Engineer: The target is a CdiI immunity protein domain-containing protein from Streptococcus, possibly just one domain of it: MFKLNFMAYDYFCIQFNYENDLCGFSIVLNDQFGVSLEEDIRSYMGTKDWDSYLREIMSKIEMRIPDKFLKAKGWL

The starting design is a 92-residue minibinder: NNKLLIFNVTFNAIGRNGKPAKVPLTIEIEDDSKEMVLLAFEALSYIATALGILPEGKRKEFKEFLEALKKDKDISAEEFIKKAIEELKSLQ

Predicted starting complex, target first:
């Protein structure tokens, strides 16, 4: 099992979780609560186009951030 | 069993407008195995590209480094993580 926590766009803490081939991204809201960015259960080994997958995830994160913030920080 | 490895690291990234940014990241690996380390850093390589940390053209070089390092029977999972972080920083 592993977890990767990272700050996206200087705005959200994002977590990638892995356990027994099951994986996914979520937005961490606090130490007890988060929001999944996945539509369905995802297989790590079953995922073939990671660049497309990451583009989808980053797009979902960006949609929740005000455009003014993204432009001011240089992400947009 | 039950050994939890936690590494906190800050990477330098380049935003889409060319401005530098800092990206704090935590790596947590349970099950102290080199196989788990490899899976974690393979996923991290794609995340790092999406965040502007690792150029897409450097991912193959990084993956080859990880595979070579995994073959070293004397290296621990903890040492593997440390060296993988150092290599990722050297490639950005």
């Amino acid at each position: 099992m592993f977890k990767l926590n990272f700050m996206a766009y200087d705005y959200f803490c994002i977590q990638f979780n892995y356990e027994n081939d099951l994986c996914g991204f979520s937005i961490v809201l606090n130490d007890q609560f988060g929001v999944s960015l996945e539509e369905d259960i995802r297989s790590y080994m079953g995922t073939k186009d990671w660049d497309s997958y990451l583009r989808e995830i980053m797009s979902k994160i960006e949609m929740r951030i005000p455009d003014k913030f993204l432009k001011a920080k240089g992400w947009l | 069993n039950n050994k939890l490895l936690i590494f906190n690291v800050t990477f330098n990234a380049i935003g889409r407008n060319g401005k530098p940014a800092k990206v704090p990241l935590t790596i947590e690996i349970e099950d102290d195995s080199k196989e788990m380390v490899l899976l974690a850093f393979e996923a991290l390589s794609y995340i790092a590209t999406a965040l502007g940390i690792l150029p897409e053209g450097k991912r193959k070089e990084f993956k080859e480094f990880l595979e070579a390092l995994k073959k070293d029977k004397d290296i621990s999972a903890e040492e593997f993580i440390k060296k993988a972080i150092e290599e990722l920083k050297s490639l950005q």

How does it sit?

Analyst: All the structures and binding outcomes here come from computation, not measurement. The binder's second strand pairs with the target's first: Pro24, Thr26, Glu28 and Glu30 make backbone hydrogen bonds to target Met7, Asn5, Lys3 and Met1. Its first helix, from Met36 to Leu51, covers a largely aromatic surface that includes target Phe2, Phe6, Phe16, Tyr44 and Trp50. Binder Arg16 and Asn17 reach target Gly74, and binder Arg59 forms a salt bridge with target Asp51.

Engineer: Call the best design so far the template. Which way does binding move with the mutations E42Y, A43I and R59N?

Analyst: Downward, in the prediction. Ile43 reaches target Phe25, Tyr44 and Trp50 but gives up alanine's contact with Phe2, and Tyr42 only grazes the target. Asn59 loses the salt bridge to target Asp51, a plausible cost.

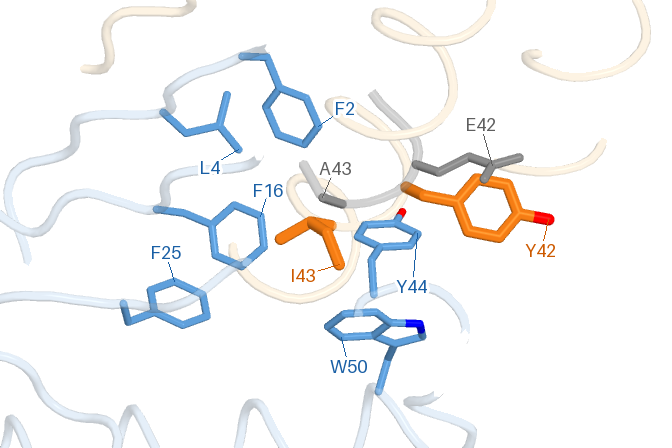
A43I and E42Y near target Phe16, Tyr44 and Trp50, with old side chains gray, new ones orange and target residues blue. These views use one predicted model apiece and draw its polar contacts as dashes; the discussion ignores those that don't recur across predictions.

Engineer: Do L25N, E30Q and R59H make a weaker binder?

Analyst: Yes, it is predicted to be weaker. Gln30 holds target Met1 as glutamate does, but polar Asn25 gives up leucine's packing on target Phe6, and His59 drops the salt bridge. Binder Pro24 also loses its strand hydrogen bond.

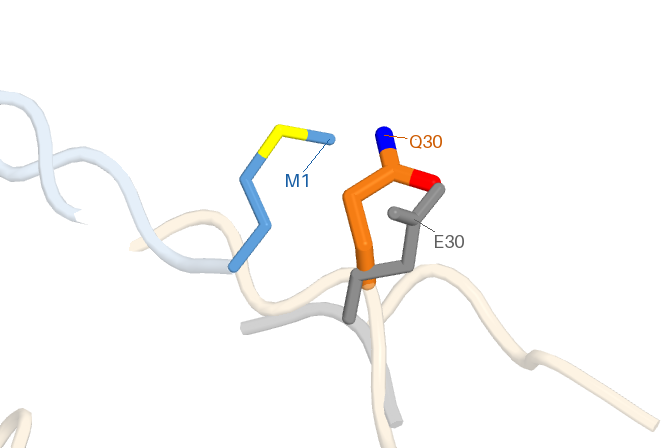
E30Q beside target Met1.

Engineer: Would M36V, A40D and L51W be worth keeping?

Analyst: No, predicted binding falls sharply. The complex has no reliable pose, so the new contacts are unknown. The original residues all touch target aromatics, and a charge against target Phe2 or a bulky ring against Phe6 may be hard to accommodate.

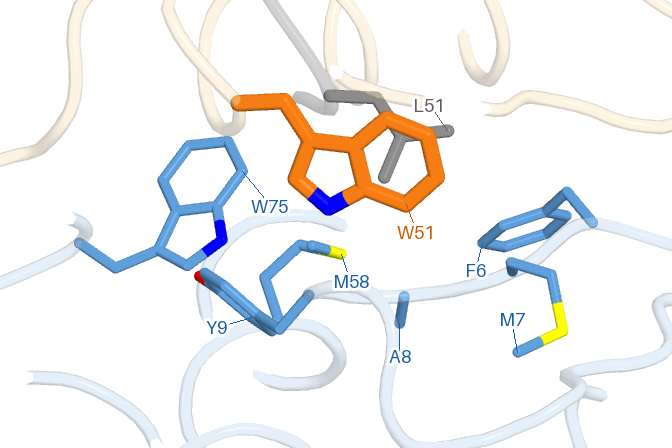
L51W with target Phe6, Ala8 and Met58.

Engineer: Where do I29V, L39Q and A40Y take binding?

Analyst: Far down, as modelled. Val29 gains packing on target Phe2 and Tyr40 adds Leu4, but Gln39 loses leucine's contact with target Tyr18. Binder Arg16 also loses its hydrogen bonds to the target's tail. A ring may be too much for an alanine's space.

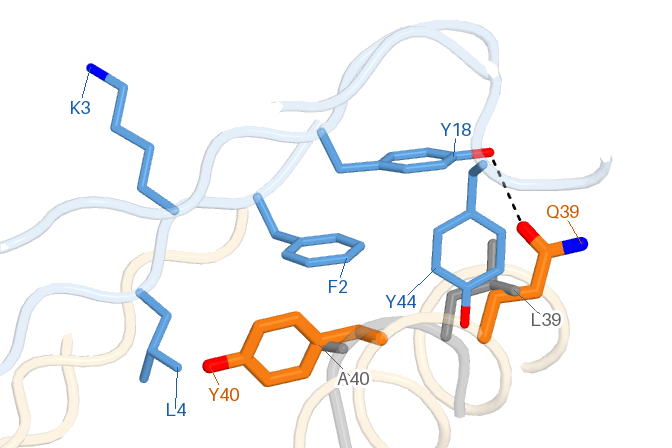
L39Q and A40Y among target Phe2, Leu4, Tyr18 and Tyr44.

Engineer: Do E30M, A43V and Y46F weaken it?

Analyst: No, predicted binding is about the same, so the template stays. Met30 adds target Lys3, and Val43 adds Leu4, Tyr44 and Trp50. Phe46 keeps tyrosine's packing on target Trp50, Asp51 and Leu54, suggesting the hydroxyl is dispensable here.

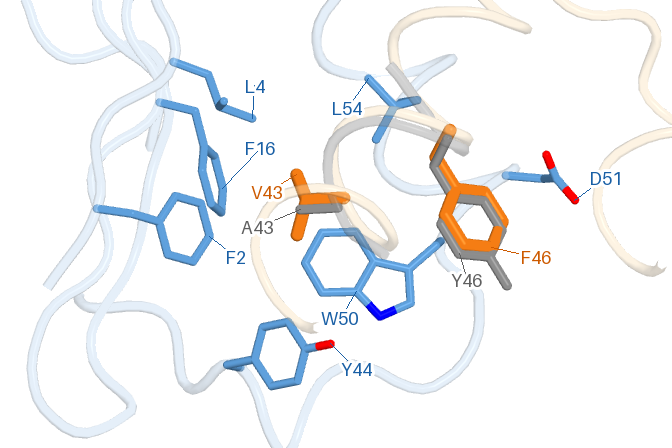
A43V and Y46F near target Phe16, Trp50, Asp51 and Leu54.

Engineer: Is a step with E30L, A40M, A43W and A50F worth adopting?

Analyst: No, computed binding declines steeply. Leu30 keeps its hold on target Met1. Met40 adds target Leu4, Trp43 reaches Cys23, Tyr44 and Trp50, and Phe50 adds Arg55. Yet binder Leu39 loses its hydrogen bond to target Tyr44. Replacing these alanines with bulky residues may keep the helix from seating properly.

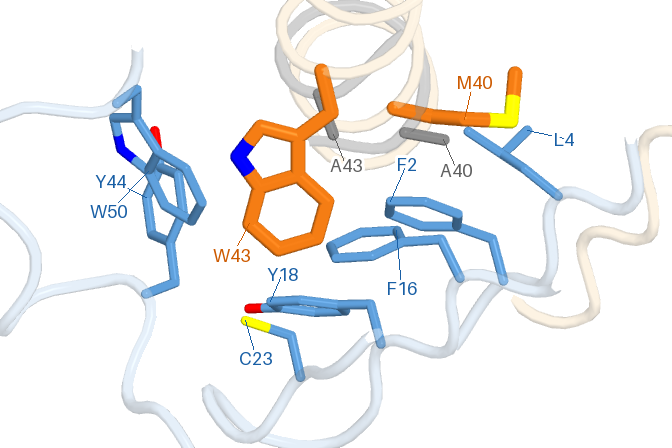
A43W and A40M near target Phe2, Leu4, Cys23 and Trp50.

Engineer: Which direction with R16E, K22E, M36L and L51A?

Analyst: The prediction goes down. Glu16 loses arginine's salt bridge to target Glu62 and its hold on Gly74 and Trp75, while Glu22 loses a faint touch on Asp10. Both put negative charge near target acids. Leu36 keeps target Tyr18 but not Met1 or Phe2, and Ala51 no longer reaches Phe6.

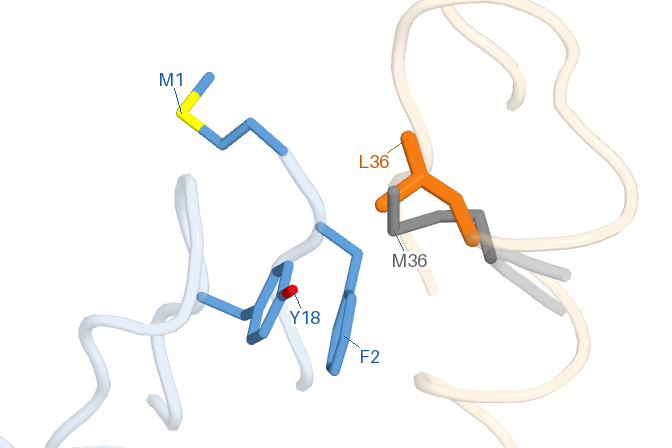
M36L with target Met1, Phe2 and Tyr18.

Engineer: Is binding weaker with E28R, E30L and A43I?

Analyst: No, it is predicted to hold level, and the template is unchanged. Arg28 and Leu30 keep the strand hydrogen bonds to target Lys3 and Met1, which need only backbone atoms. Ile43 adds target Tyr44 and Trp50. It is tolerated here, so it may not be what costs the first step.

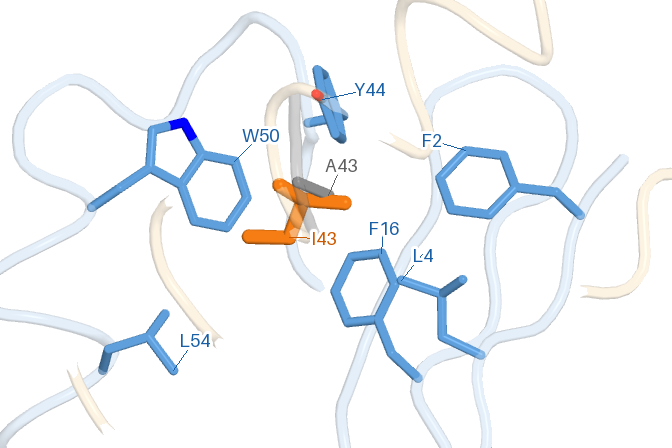
A43I among target Phe2, Phe16, Tyr44 and Trp50.

Engineer: Would A21S, L25D, E30D and A40L earn a place?

Analyst: No, modelled binding declines. Ser21 loses target Trp75, and Asp25 trades packing on Phe6 for a backbone bond to Asn5. Asp30 adds a hydrogen bond to target Met1 and Leu40 adds Leu4, but binder Pro24 unpairs from target Met7. A carboxylate probably suits that aromatic neighbourhood poorly.

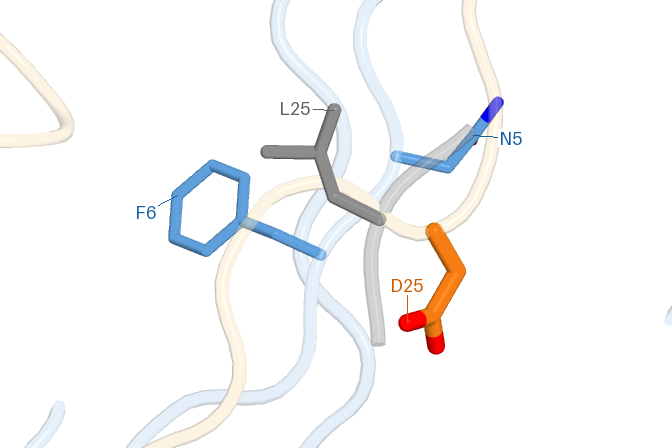
L25D beside target Asn5 and Phe6.

Engineer: How does binding move with L25Y, L39I, Y46I and R59Q?

Analyst: Sharply downward, by prediction. Tyr25 still touches target Phe6, and Ile39 gains Phe2 while losing the hydrogen bond to Tyr44. Ile46 retains only target Trp50, and Gln59 forms no salt bridge. Both of those release target Asp51, which may explain the drop.

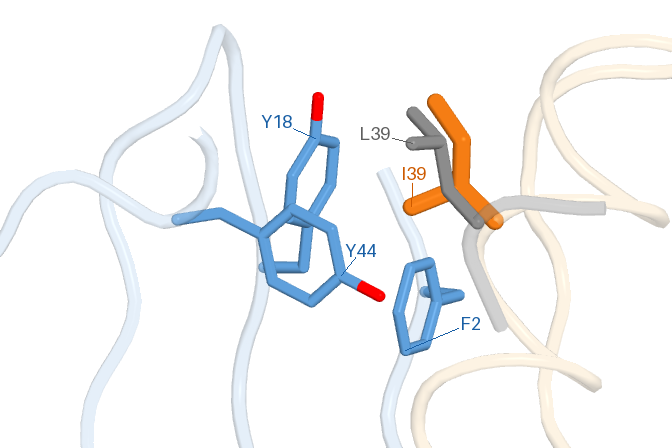
L39I with target Phe2, Tyr18 and Tyr44.

Engineer: Do L25E, T26S, A40L and E56L give a weaker binder?

Analyst: Yes, weaker in the model. Glu25 sets a charge against target Phe6, Ser26 adds a hydrogen bond to Asn5, and Leu40 adds Leu4. Leu56 removes a like charge near target Asp51, which should help, but binder Tyr46 loses contact with that aspartate.

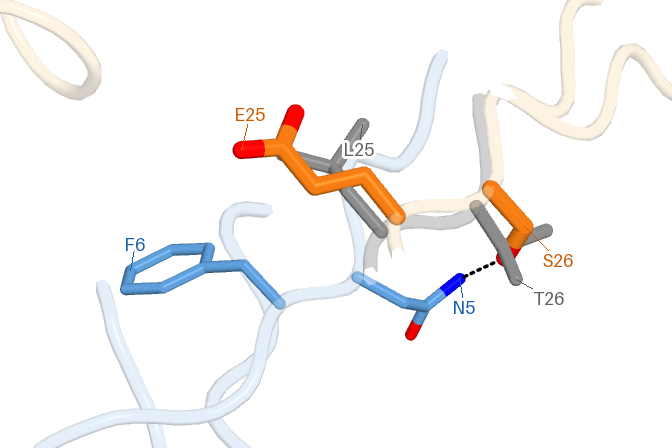
T26S and L25E beside target Asn5 and Phe6.

Engineer: Are T26N, L39I and A43V worth keeping?

Analyst: Not especially; predicted binding barely changes, so they are left out. Asn26 adds a hydrogen bond to target Asn5, and Ile39 again trades the Tyr44 bond for Phe2 packing. Val43 leaves target Phe2 for Leu4, Tyr44 and Trp50. Modest branched side chains seem to fit these helix positions.

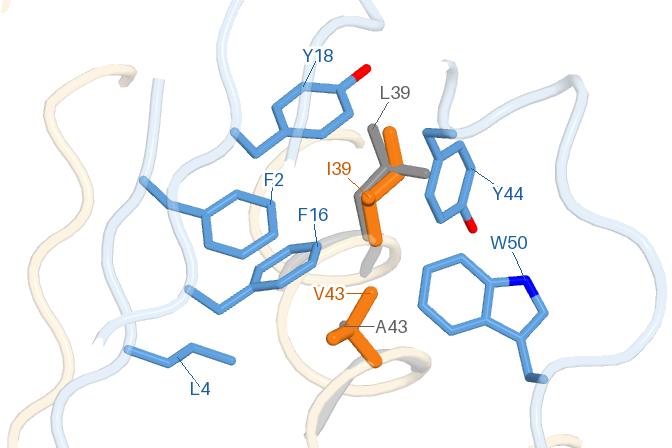
A43V and L39I near target Phe2, Phe16, Tyr18 and Tyr44.

Engineer: Which way with A21T, L25V and E42R?

Analyst: Upward, as predicted, and this becomes the template. Thr21 loses target Trp75, Val25 only brushes Asn5 and Phe6, and Arg42, like glutamate, hardly meets Tyr44. Binder Asn17 gains a hydrogen bond to target Gly74 as Arg16 loses one, and binder Leu44 meets target Leu4. The contacts don't clearly explain the gain, though threonine and valine both favor strands.

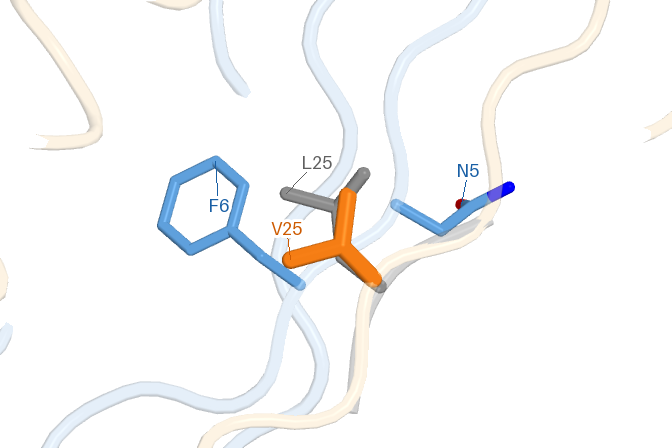
L25V beside target Asn5 and Phe6.

Engineer: Do V23W, R42F and I47Y weaken that template?

Analyst: Yes, predicted binding is much weaker. Trp23 gains target Phe6, Phe42 stays peripheral, and Tyr47 extends beyond Phe6 and Phe25 to Leu54 and Met58. Binder Pro24 loses its bond to target Met7, so the new rings may be prying the strands apart.

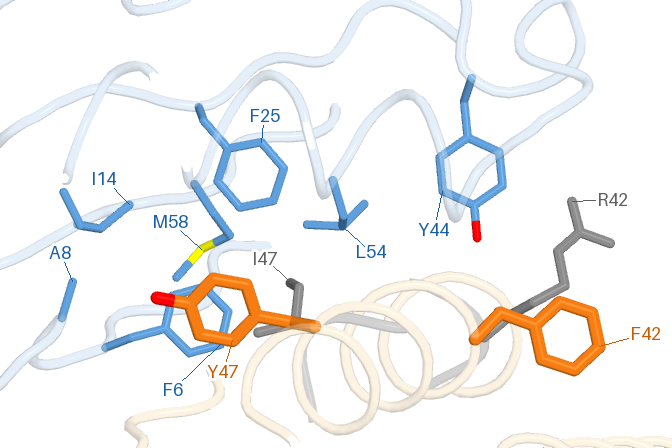
I47Y and R42F with target Phe6, Phe25, Tyr44 and Met58.

Engineer: Would you keep I29V, A40G, A43R and Y46F?

Analyst: No, computed binding drops a long way. Val29 still touches target Phe2, but Gly40 nearly lets go of it, and Phe46 now holds only Leu54. Arg43 leaves target Phe16 for Trp50 and a hydrogen bond to Tyr44. A long charged chain likely fits this hydrophobic pocket badly, and glycine can loosen a helix.

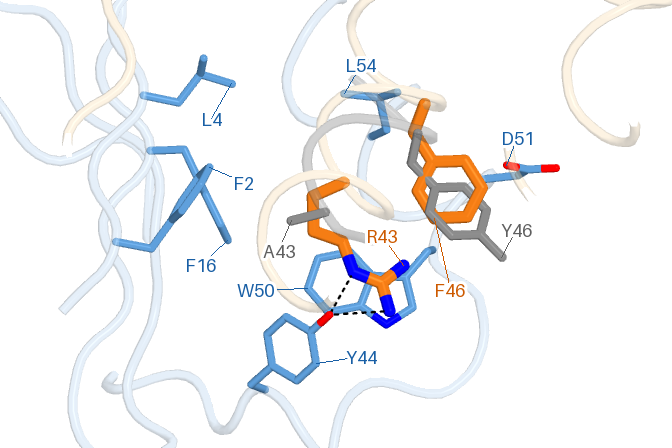
A43R and Y46F near target Phe16, Tyr44, Trp50 and Leu54.

Engineer: Where does binding go with D31E, A43F, A50V and R59N?

Analyst: Steeply down, in the prediction. Glu31 remains marginal. Phe43 adds target Phe2, Tyr44 and Trp50, but binder Leu39 loses its hydrogen bond, as it does alongside Trp43. Val50 trades target Leu54 for Arg55, and Asn59 drops the salt bridge. Crowding along the helix is again plausible.

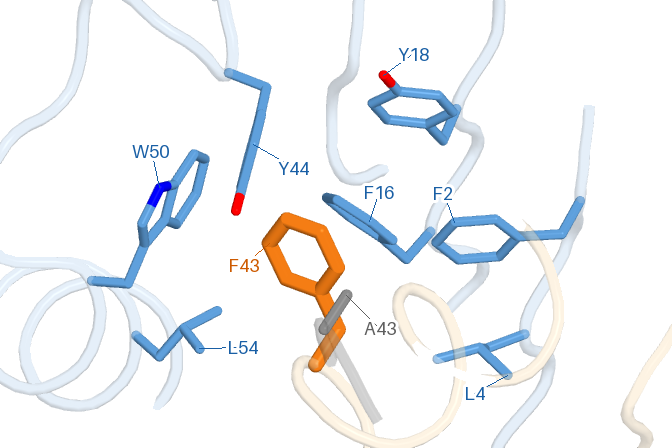
A43F among target Phe2, Phe16, Tyr44 and Trp50.

Engineer: Is the binder weaker with E28M, L44V and L51Y?

Analyst: Yes, it is expected to be weaker. Met28 adds packing on target Lys3, Val44 keeps Leu4, and Tyr51 extends from Phe6 to Ala8 and Met58. However, binder Tyr46 loses target Asp51 and binder Asn17 loses its bond to Gly74, perhaps because the larger ring shifts the pose.

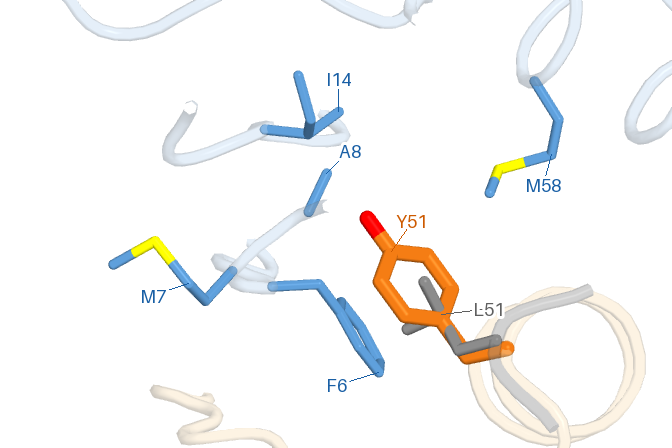
L51Y with target Phe6, Ala8 and Met58.

Engineer: Are G15K, R16P, D31E and A43T worth adopting?

Analyst: Yes, predicted binding improves, making this the template. Lys15 hydrogen-bonds to the backbone of target Lys73 and packs on Trp75. Pro16 also rests on Trp75, giving up the Glu62 salt bridge, while Glu31 has no lasting contact. Thr43 adds target Phe2 and Leu4 and hydrogen-bonds to Tyr44, which suits a small side chain with both a methyl and a hydroxyl. Binder Thr21 now bonds to target Asp10. No single mutation can claim the gain.

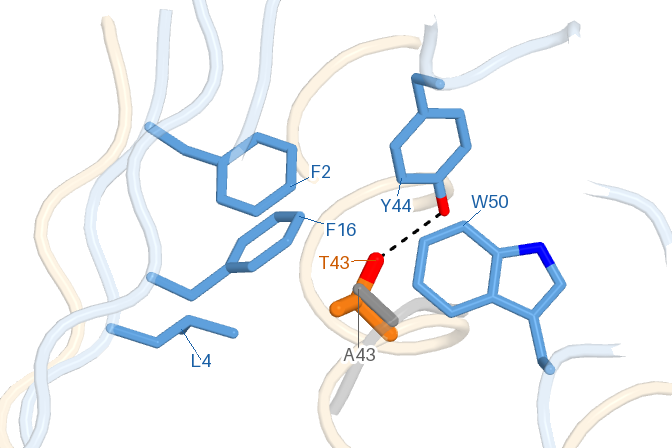
A43T among target Phe2, Leu4, Phe16 and Tyr44.

Engineer: Which direction with N17Y, E28K and Y46T?

Analyst: Far downward, as modelled. Tyr17 adds target Trp75 while binder Thr21 loses it, and Lys28 keeps the strand bond. Thr46 retains target Trp50 and Leu54 but loses Asp51, and binder Ala50 loses target Met58. As with isoleucine, removing the ring at 46 may leave the target's helix poorly covered.

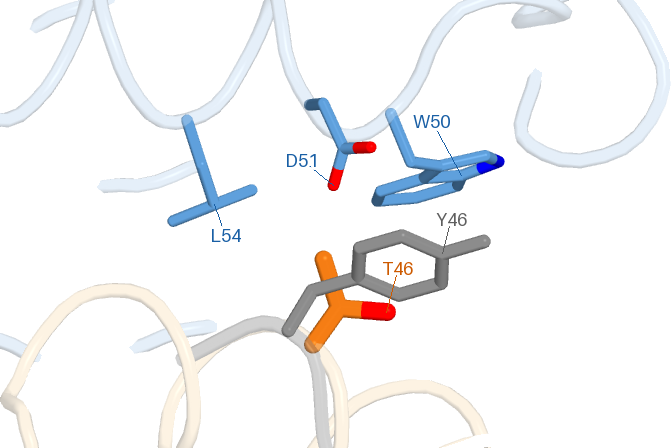
Y46T beside target Trp50, Asp51 and Leu54.

Engineer: Which design is best overall?

Analyst: The one carrying A21T, L25V and E42R plus G15K, R16P, D31E and A43T. It is predicted to bind better than the start, with a confidently modelled interface: NNKLLIFNVTFNAIKPNGKPTKVPVTIEIEEDSKEMVLLAFRTLSYIATALGILPEGKRKEFKEFLEALKKDKDISAEEFIKKAIEELKSLQ

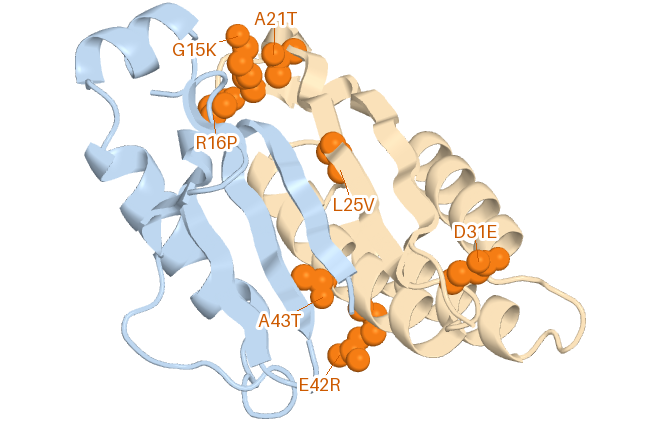
The final complex, with the target pale blue, the binder pale orange and side chains that differ from the start as orange spheres.

Engineer: What does this target want from a binder?

Analyst: Every step combines mutations, so individual preferences are inferences. The predictions favor an intact strand pairing through binder positions 24, 26, 28 and 30. The last three tolerate other side chains, while at 25 they favor valine or leucine over polar, acidic or aromatic residues.

On the helix, they favor Met36, leucine or isoleucine at 39, Ile47 and Leu51 against the target's aromatics, with alanines at 40 and 50. Position 43 takes a small or modestly branched residue, and threonine there can also hydrogen-bond to target Tyr44. They favor a ring at 46 spanning target Trp50, Asp51 and Leu54, with Arg59 pairing with that aspartate. Binder Lys15, Pro16 and Thr21 together cover target Trp75.

The things to avoid are large rings at 40, 43, 47, 50 or 51, charge in the hydrophobic patch, and losing hold of target Asp51. Extra contacts from bigger side chains repeatedly fail to raise predicted binding, so a close fit appears to matter more than bulk.